# Mutating a nanobody against proteasome assembly chaperone 4

Target, proteasome assembly chaperone 4 from Hymenoptera: MMVNTAEKKSEVELLPCNFKFHNFIVKIGDTNINCQIIRMEDSLYLWIGDSVNGSMEDLSFALTSSFEKQPIATKIMGSIANATSTNMAKRLSMKFGKAIYVSFNITPNNIILPGIEKRIQEEFKTHADLLSF

Starting nanobody, numbered sequentially rather than by an antibody scheme: EVQLQESGGGLVQAGGSLRLSCAASGSIFIILSAGWYRQAPGKQREVVAVILPGGIALYVDSVKGRFTISRDNAKNTVYLQMNSLKPEDTAVYYCNVFVLTPGITEEWGKGTLVTVSS

All structures and outcomes here were computed, and none has been checked by experiment.

1. The first step combined L52->P in CDR2 with F98->H in CDR3, and it ranked far lower than the starting design, the initial baseline. Binder L52 had packed against target I38, M40 and Y45, and binder F98 against target F21 and N23. The variant could not be placed reliably on the target, and the loss could not be assigned to either mutation.

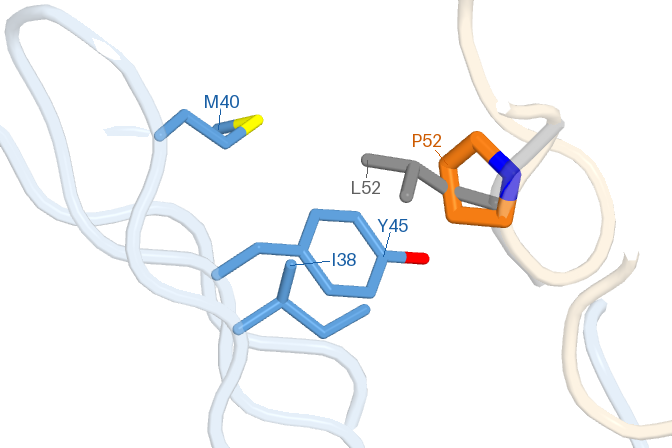
L52->P laid onto the earlier pose near target I38, M40 and Y45, with the old side chain gray, the new one orange and target residues blue. Here and below, any dashes link polar atoms that lie close in one sampled model; some don't hold up in repeat predictions, and the text doesn't count them.

2. L52->D was predicted to weaken binding greatly. No dependable binding mode emerged. Leucine had rested on the largely nonpolar patch of target I38, M40 and Y45, where a charged aspartate would probably have paid to shed its water and gained little in return.

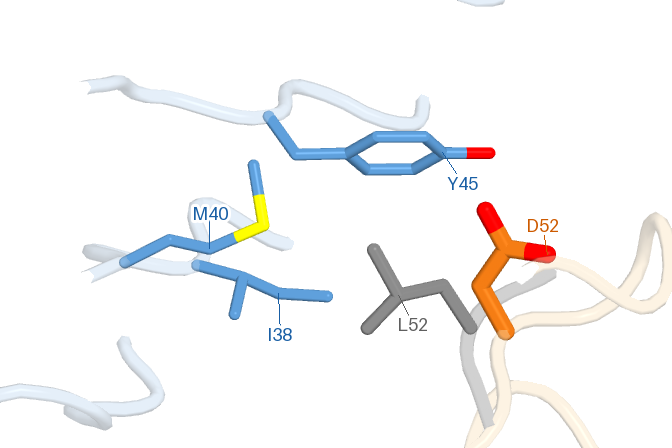
L52->D laid onto the earlier pose, with target I38, M40 and Y45.

3. With G54->V in CDR2, the design ranked lower than the baseline. The glycine had only grazed target Y45, M56 and M77, whereas valine packed against these and L59. However, the backbone of neighboring binder P53 lost its hydrogen bond to target Y45, which may have outweighed the added packing.

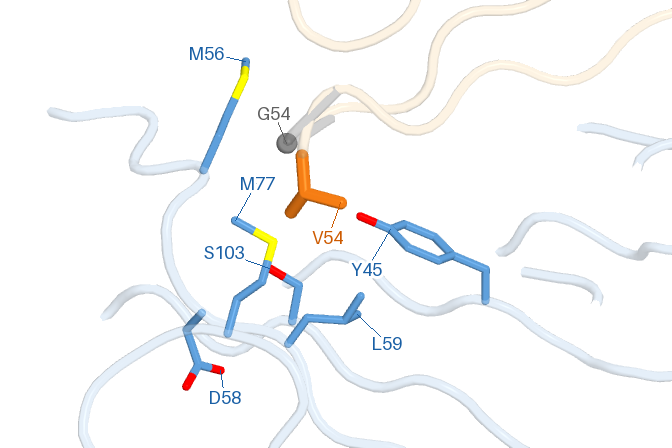
G54->V, with the old binder laid onto the new pose, near target Y45, M56, L59 and M77.

4. L32->F in CDR1 ranked far lower. The leucine had lain against target W47, but with phenylalanine the complex had no well-defined arrangement. Although both side chains are hydrophobic, the larger, rigid ring may not have fitted beside the tryptophan.

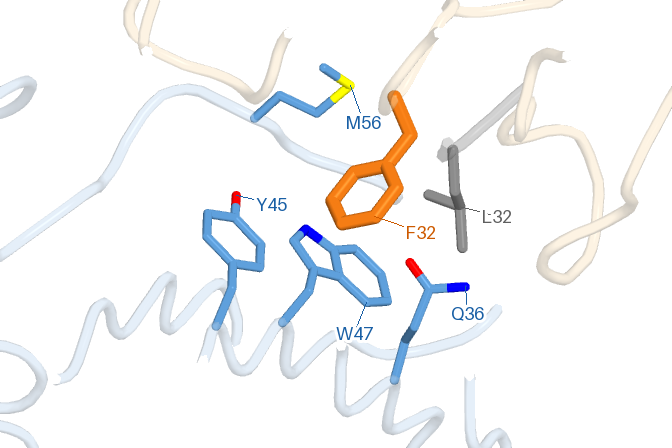
L32->F with target Q36, Y45, W47 and M56.

5. Pairing F98->H with G103->R, both in CDR3, was predicted to weaken binding sharply. In the baseline, binder F98 had packed on target F21 and N23, and the backbone of binder G103 had hydrogen-bonded to target N34. The variant's placement was too uncertain to show which change mattered.

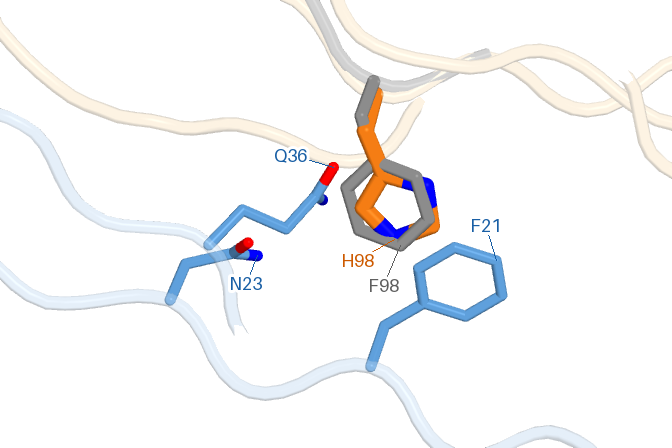
F98->H laid onto the earlier pose, with target F21, N23 and Q36.

6. G103->R alone also ranked far lower, again without a trustworthy pose. It was therefore enough to account for step 5, leaving the histidine's effect unknown. Glycine can adopt backbone angles that other residues disfavor, so arginine may have distorted the loop that met target N34, or simply lacked room.

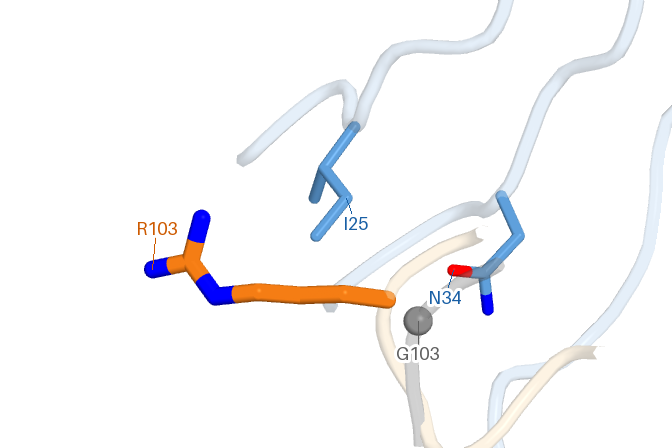
G103->R laid onto the earlier pose, with target I25 and N34.

7. For F98->L, the prediction was much weaker binding. Phenylalanine's packing against target F21 and N23 gave way to an unresolved interface. Leucine kept the hydrophobic character but not the flat ring, suggesting that shape mattered next to target F21.

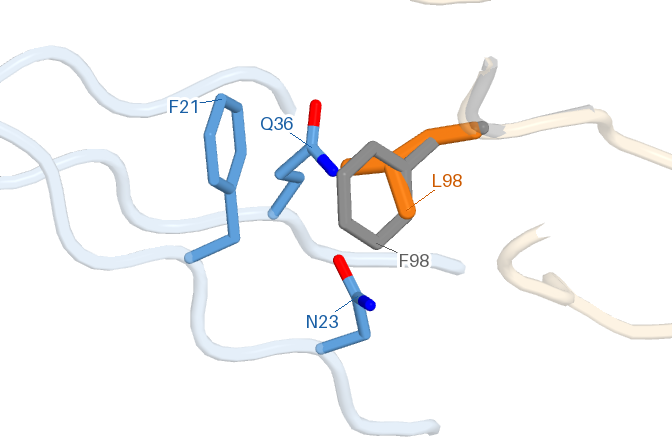
F98->L laid onto the earlier pose, with target F21, N23 and Q36.

8. G54->V together with I56->M, both in CDR2, ranked higher and became the baseline. Binder V54 packed on target Y45, M56, L59 and M77, and its backbone took over the hydrogen bond to Y45 from binder P53. Binder position 56 exchanged isoleucine's contact with target L59 for methionine's with Y101. Since valine alone had ranked lower, the flexible methionine either supplied the gain or helped valine settle; it was not tested separately.

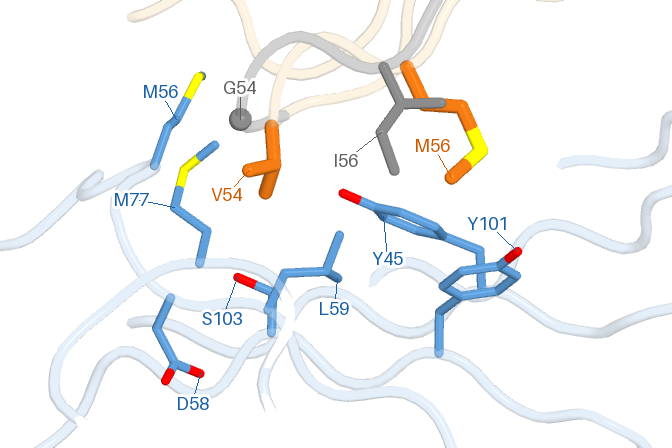
G54->V and I56->M with target Y45, M56, L59, M77 and Y101.

9. I30->R in CDR1 was predicted to strengthen binding and was carried forward. Isoleucine had simply packed against target G54. Arginine hydrogen-bonded to that residue's backbone and packed on target M56, although binder L100 lost contact with target N34. A long side chain with a polar tip plausibly suited a target loop offering both backbone and nonpolar surface.

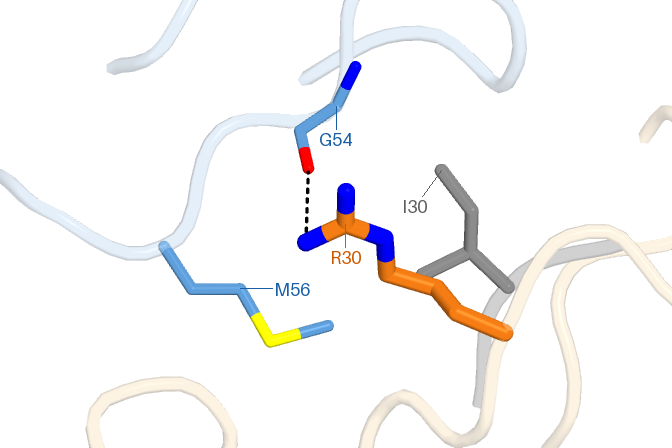
I30->R with target G54 and M56.

10. Shortening a CDR3 side chain by I104->V left the design ranked far lower than the baseline. Valine still packed on target N23 and N34, as isoleucine had, and binder T101 even gained a backbone hydrogen bond to target S51. These contacts did not explain so large a drop.

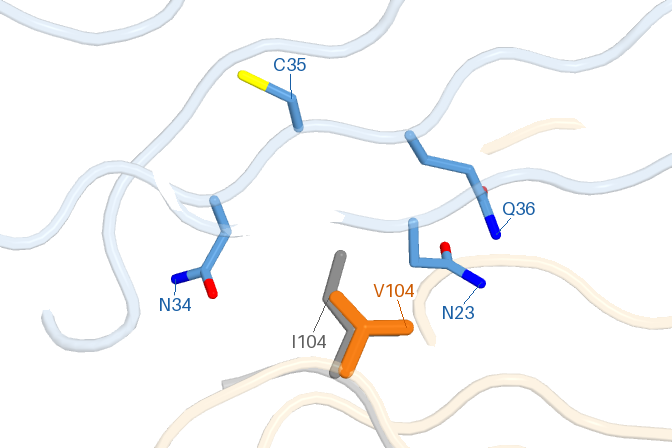
I104->V with target N23, N34, C35 and Q36.

11. I104->N was predicted to weaken binding severely, and it gave no credible pose. An asparagine might in principle have hydrogen-bonded with target N23 and N34, but the site seemed to prefer isoleucine's packing. Polar target residues do not always call for a polar partner.

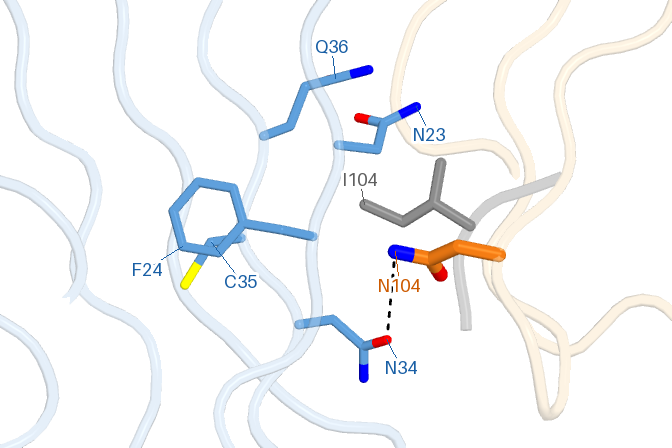
I104->N with target N23, F24, N34 and Q36.

12. After P53->F in CDR2, the ranking was essentially unchanged, and proline stayed. Proline had packed on target Y45 and W47, while phenylalanine kept only W47 and the binder shifted. Binder Q44 and L100 gained contacts with target L14 and N34, respectively, but binder R30 and V54 lost target M56, and binder L52 lost target I38. Gains and losses apparently canceled.

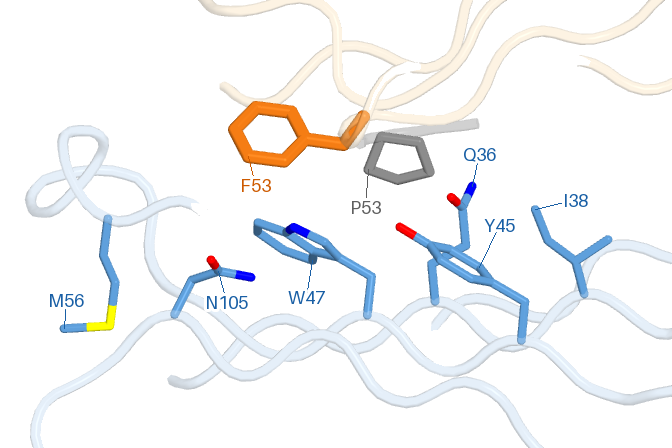
P53->F with target I38, Y45, W47 and M56.

13. F98->H on its own ranked higher and joined the baseline. Histidine retained phenylalanine's packing on target F21 and added hydrogen bonds to target N23 and Q36. The pose moved, bringing binder S33 against target F21 and binder L100 against target N34. Unlike the leucine of step 7, histidine kept a flat ring, and its nitrogens probably suited the nearby amides. Its partner mutations may have masked this in steps 1 and 5, though the baseline had also changed since then.

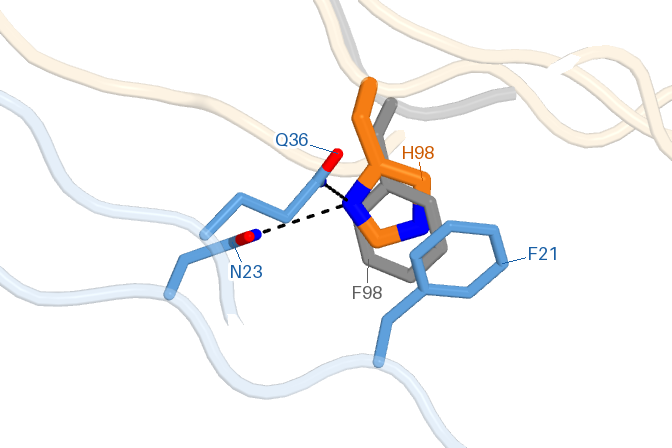
F98->H with target F21, N23 and Q36.

14. The combination of I31->F in CDR1 and I104->L in CDR3 was predicted to weaken binding greatly. Binder position 31 only brushed target M56 with either side chain, while leucine at 104 gave up isoleucine's packing on target N23 and N34 and found no stable partner. The binder shifted, and its L32, S33 and L52 lost packing on target Q36, F21 and I38, respectively. Position 104 was the likelier cause, but neither mutation was isolated.

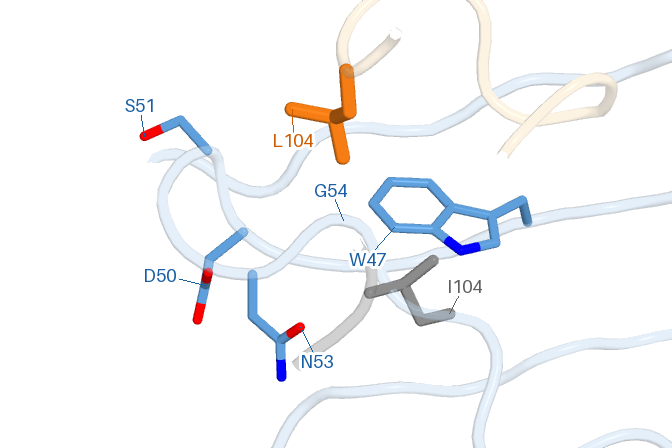
I104->L, with the old binder laid onto the new pose, near target W47, D50, S51, N53 and G54.

15. V50->I in CDR2 ranked about level with the baseline and was not kept. Valine had packed on target F19, and the larger isoleucine reached F21 as well. This aromatic surface seemed to tolerate the extra carbon without rewarding it.

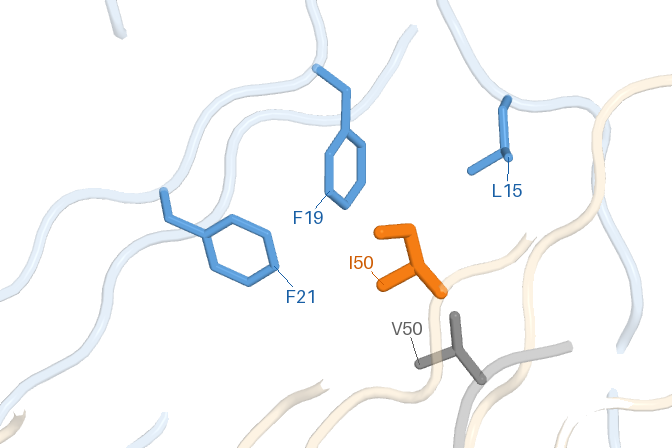
V50->I with target L15, F19 and F21.

16. I104->V, now on the baseline containing H98, ranked lower. Packing on target N23 and N34 persisted, and binder P53 gained contact with target M56. The penalty was smaller than in step 10 but pointed the same way. Valine may have filled the site less snugly, though the contacts did not show this.

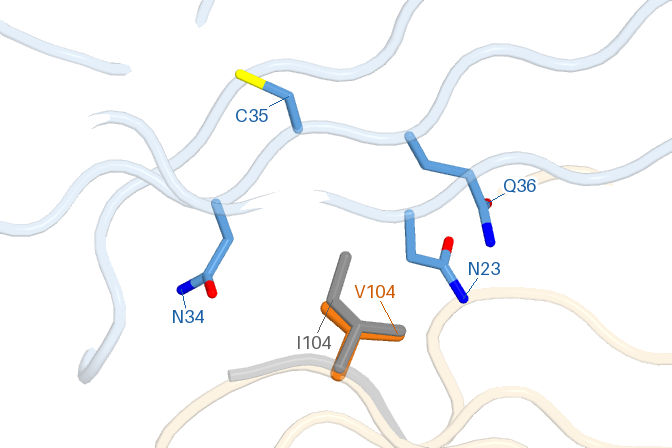
I104->V with target N23, N34, C35 and Q36.

17. M56->Y in the binder's CDR2 was predicted to weaken binding. Methionine had packed on target Y101, whereas tyrosine made no lasting contact with the target, and new packing between binder P53 and target M56 did not compensate. A flexible chain probably reached Y101 more easily than a stiff ring.

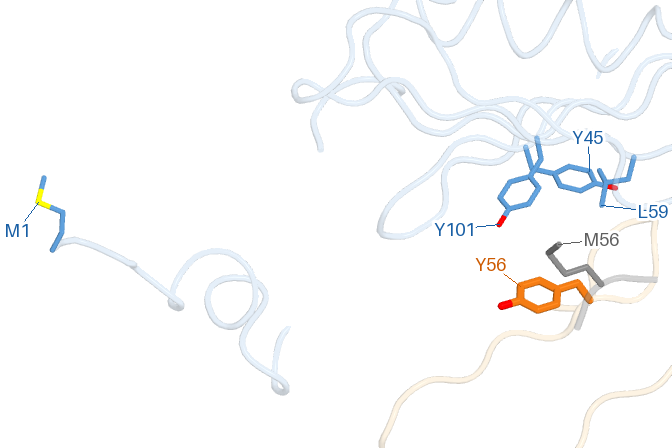
Binder M56->Y with target Y45, L59 and Y101.

18. L32->N in CDR1 with L52->P in CDR2 ranked lower than the baseline. Binder L32 had packed on target Q36, W47 and M56; asparagine kept W47 and hydrogen-bonded to Q36 but lost M56. Proline at 52 kept target Y45 but lost I38. In the shifted pose, binder G103 gained a backbone hydrogen bond to target N34 and binder I104 met target W47, while binder S33, V54 and M56 lost target F21, L59 and Y101, respectively. Reduced hydrophobic packing was a plausible cause, but the two mutations could not be separated.

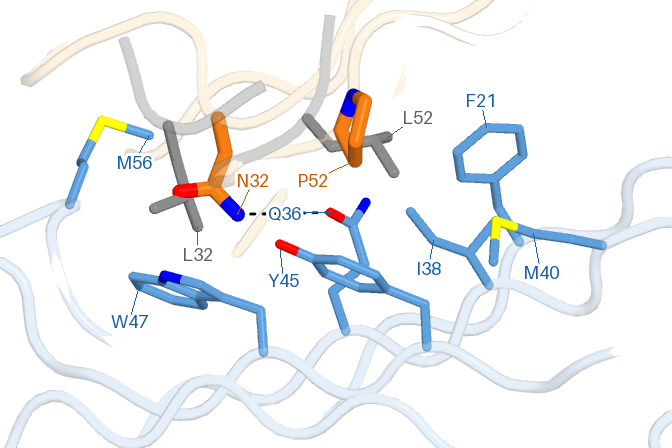
L32->N and L52->P with target Q36, I38, Y45, W47 and M56.

The best design was the baseline set in step 13, carrying I30->R, G54->V, I56->M and F98->H. It ranked far higher than the start, and its interface was predicted with confidence.

Final nanobody: EVQLQESGGGLVQAGGSLRLSCAASGSIFRILSAGWYRQAPGKQREVVAVILPVGMALYVDSVKGRFTISRDNAKNTVYLQMNSLKPEDTAVYYCNVHVLTPGITEEWGKGTLVTVSS

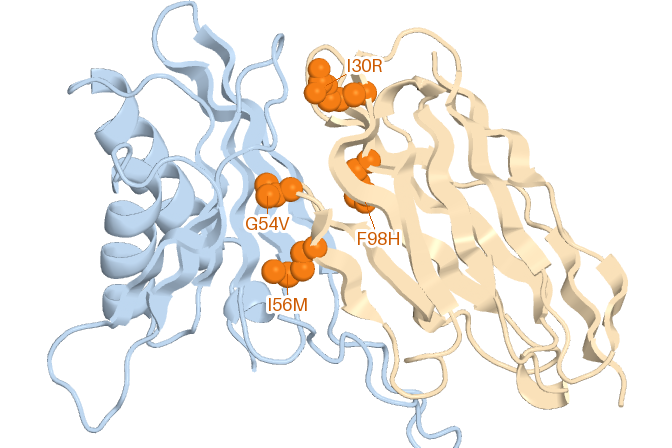
The final complex, with the target pale blue, the binder pale orange and the side chains that differ from the start shown as orange spheres.

The predictions favored close-fitting hydrophobic side chains over the target's nonpolar surface. Binder L32 and P53 covered target W47, binder L52 lay on target I38 and Y45, and binder V50 and L58 met target F19. Binder V54 packed on target M56, L59 and M77, but was favored only alongside the methionine at binder position 56, which reached target Y101.

Polar groups were favored where they added hydrogen bonds while keeping packing. Binder H98 set a ring against target F21 and bonded to N23 and Q36, with binder S33 also bonding to Q36. Binder R30 offered a long side chain to the target loop at G54 and M56. Beside target N23 and N34, binder position 104 did best with isoleucine, and glycine was preferred to arginine at 103.

The predictions argued against aspartate at binder position 52, aromatic rings at 32 or 56, leucine at 98, and smaller or polar replacements at 104. Extra bulk at 50 or 53 brought no clear gain, so the fit of each side chain appeared to matter more than how much of the target it touched.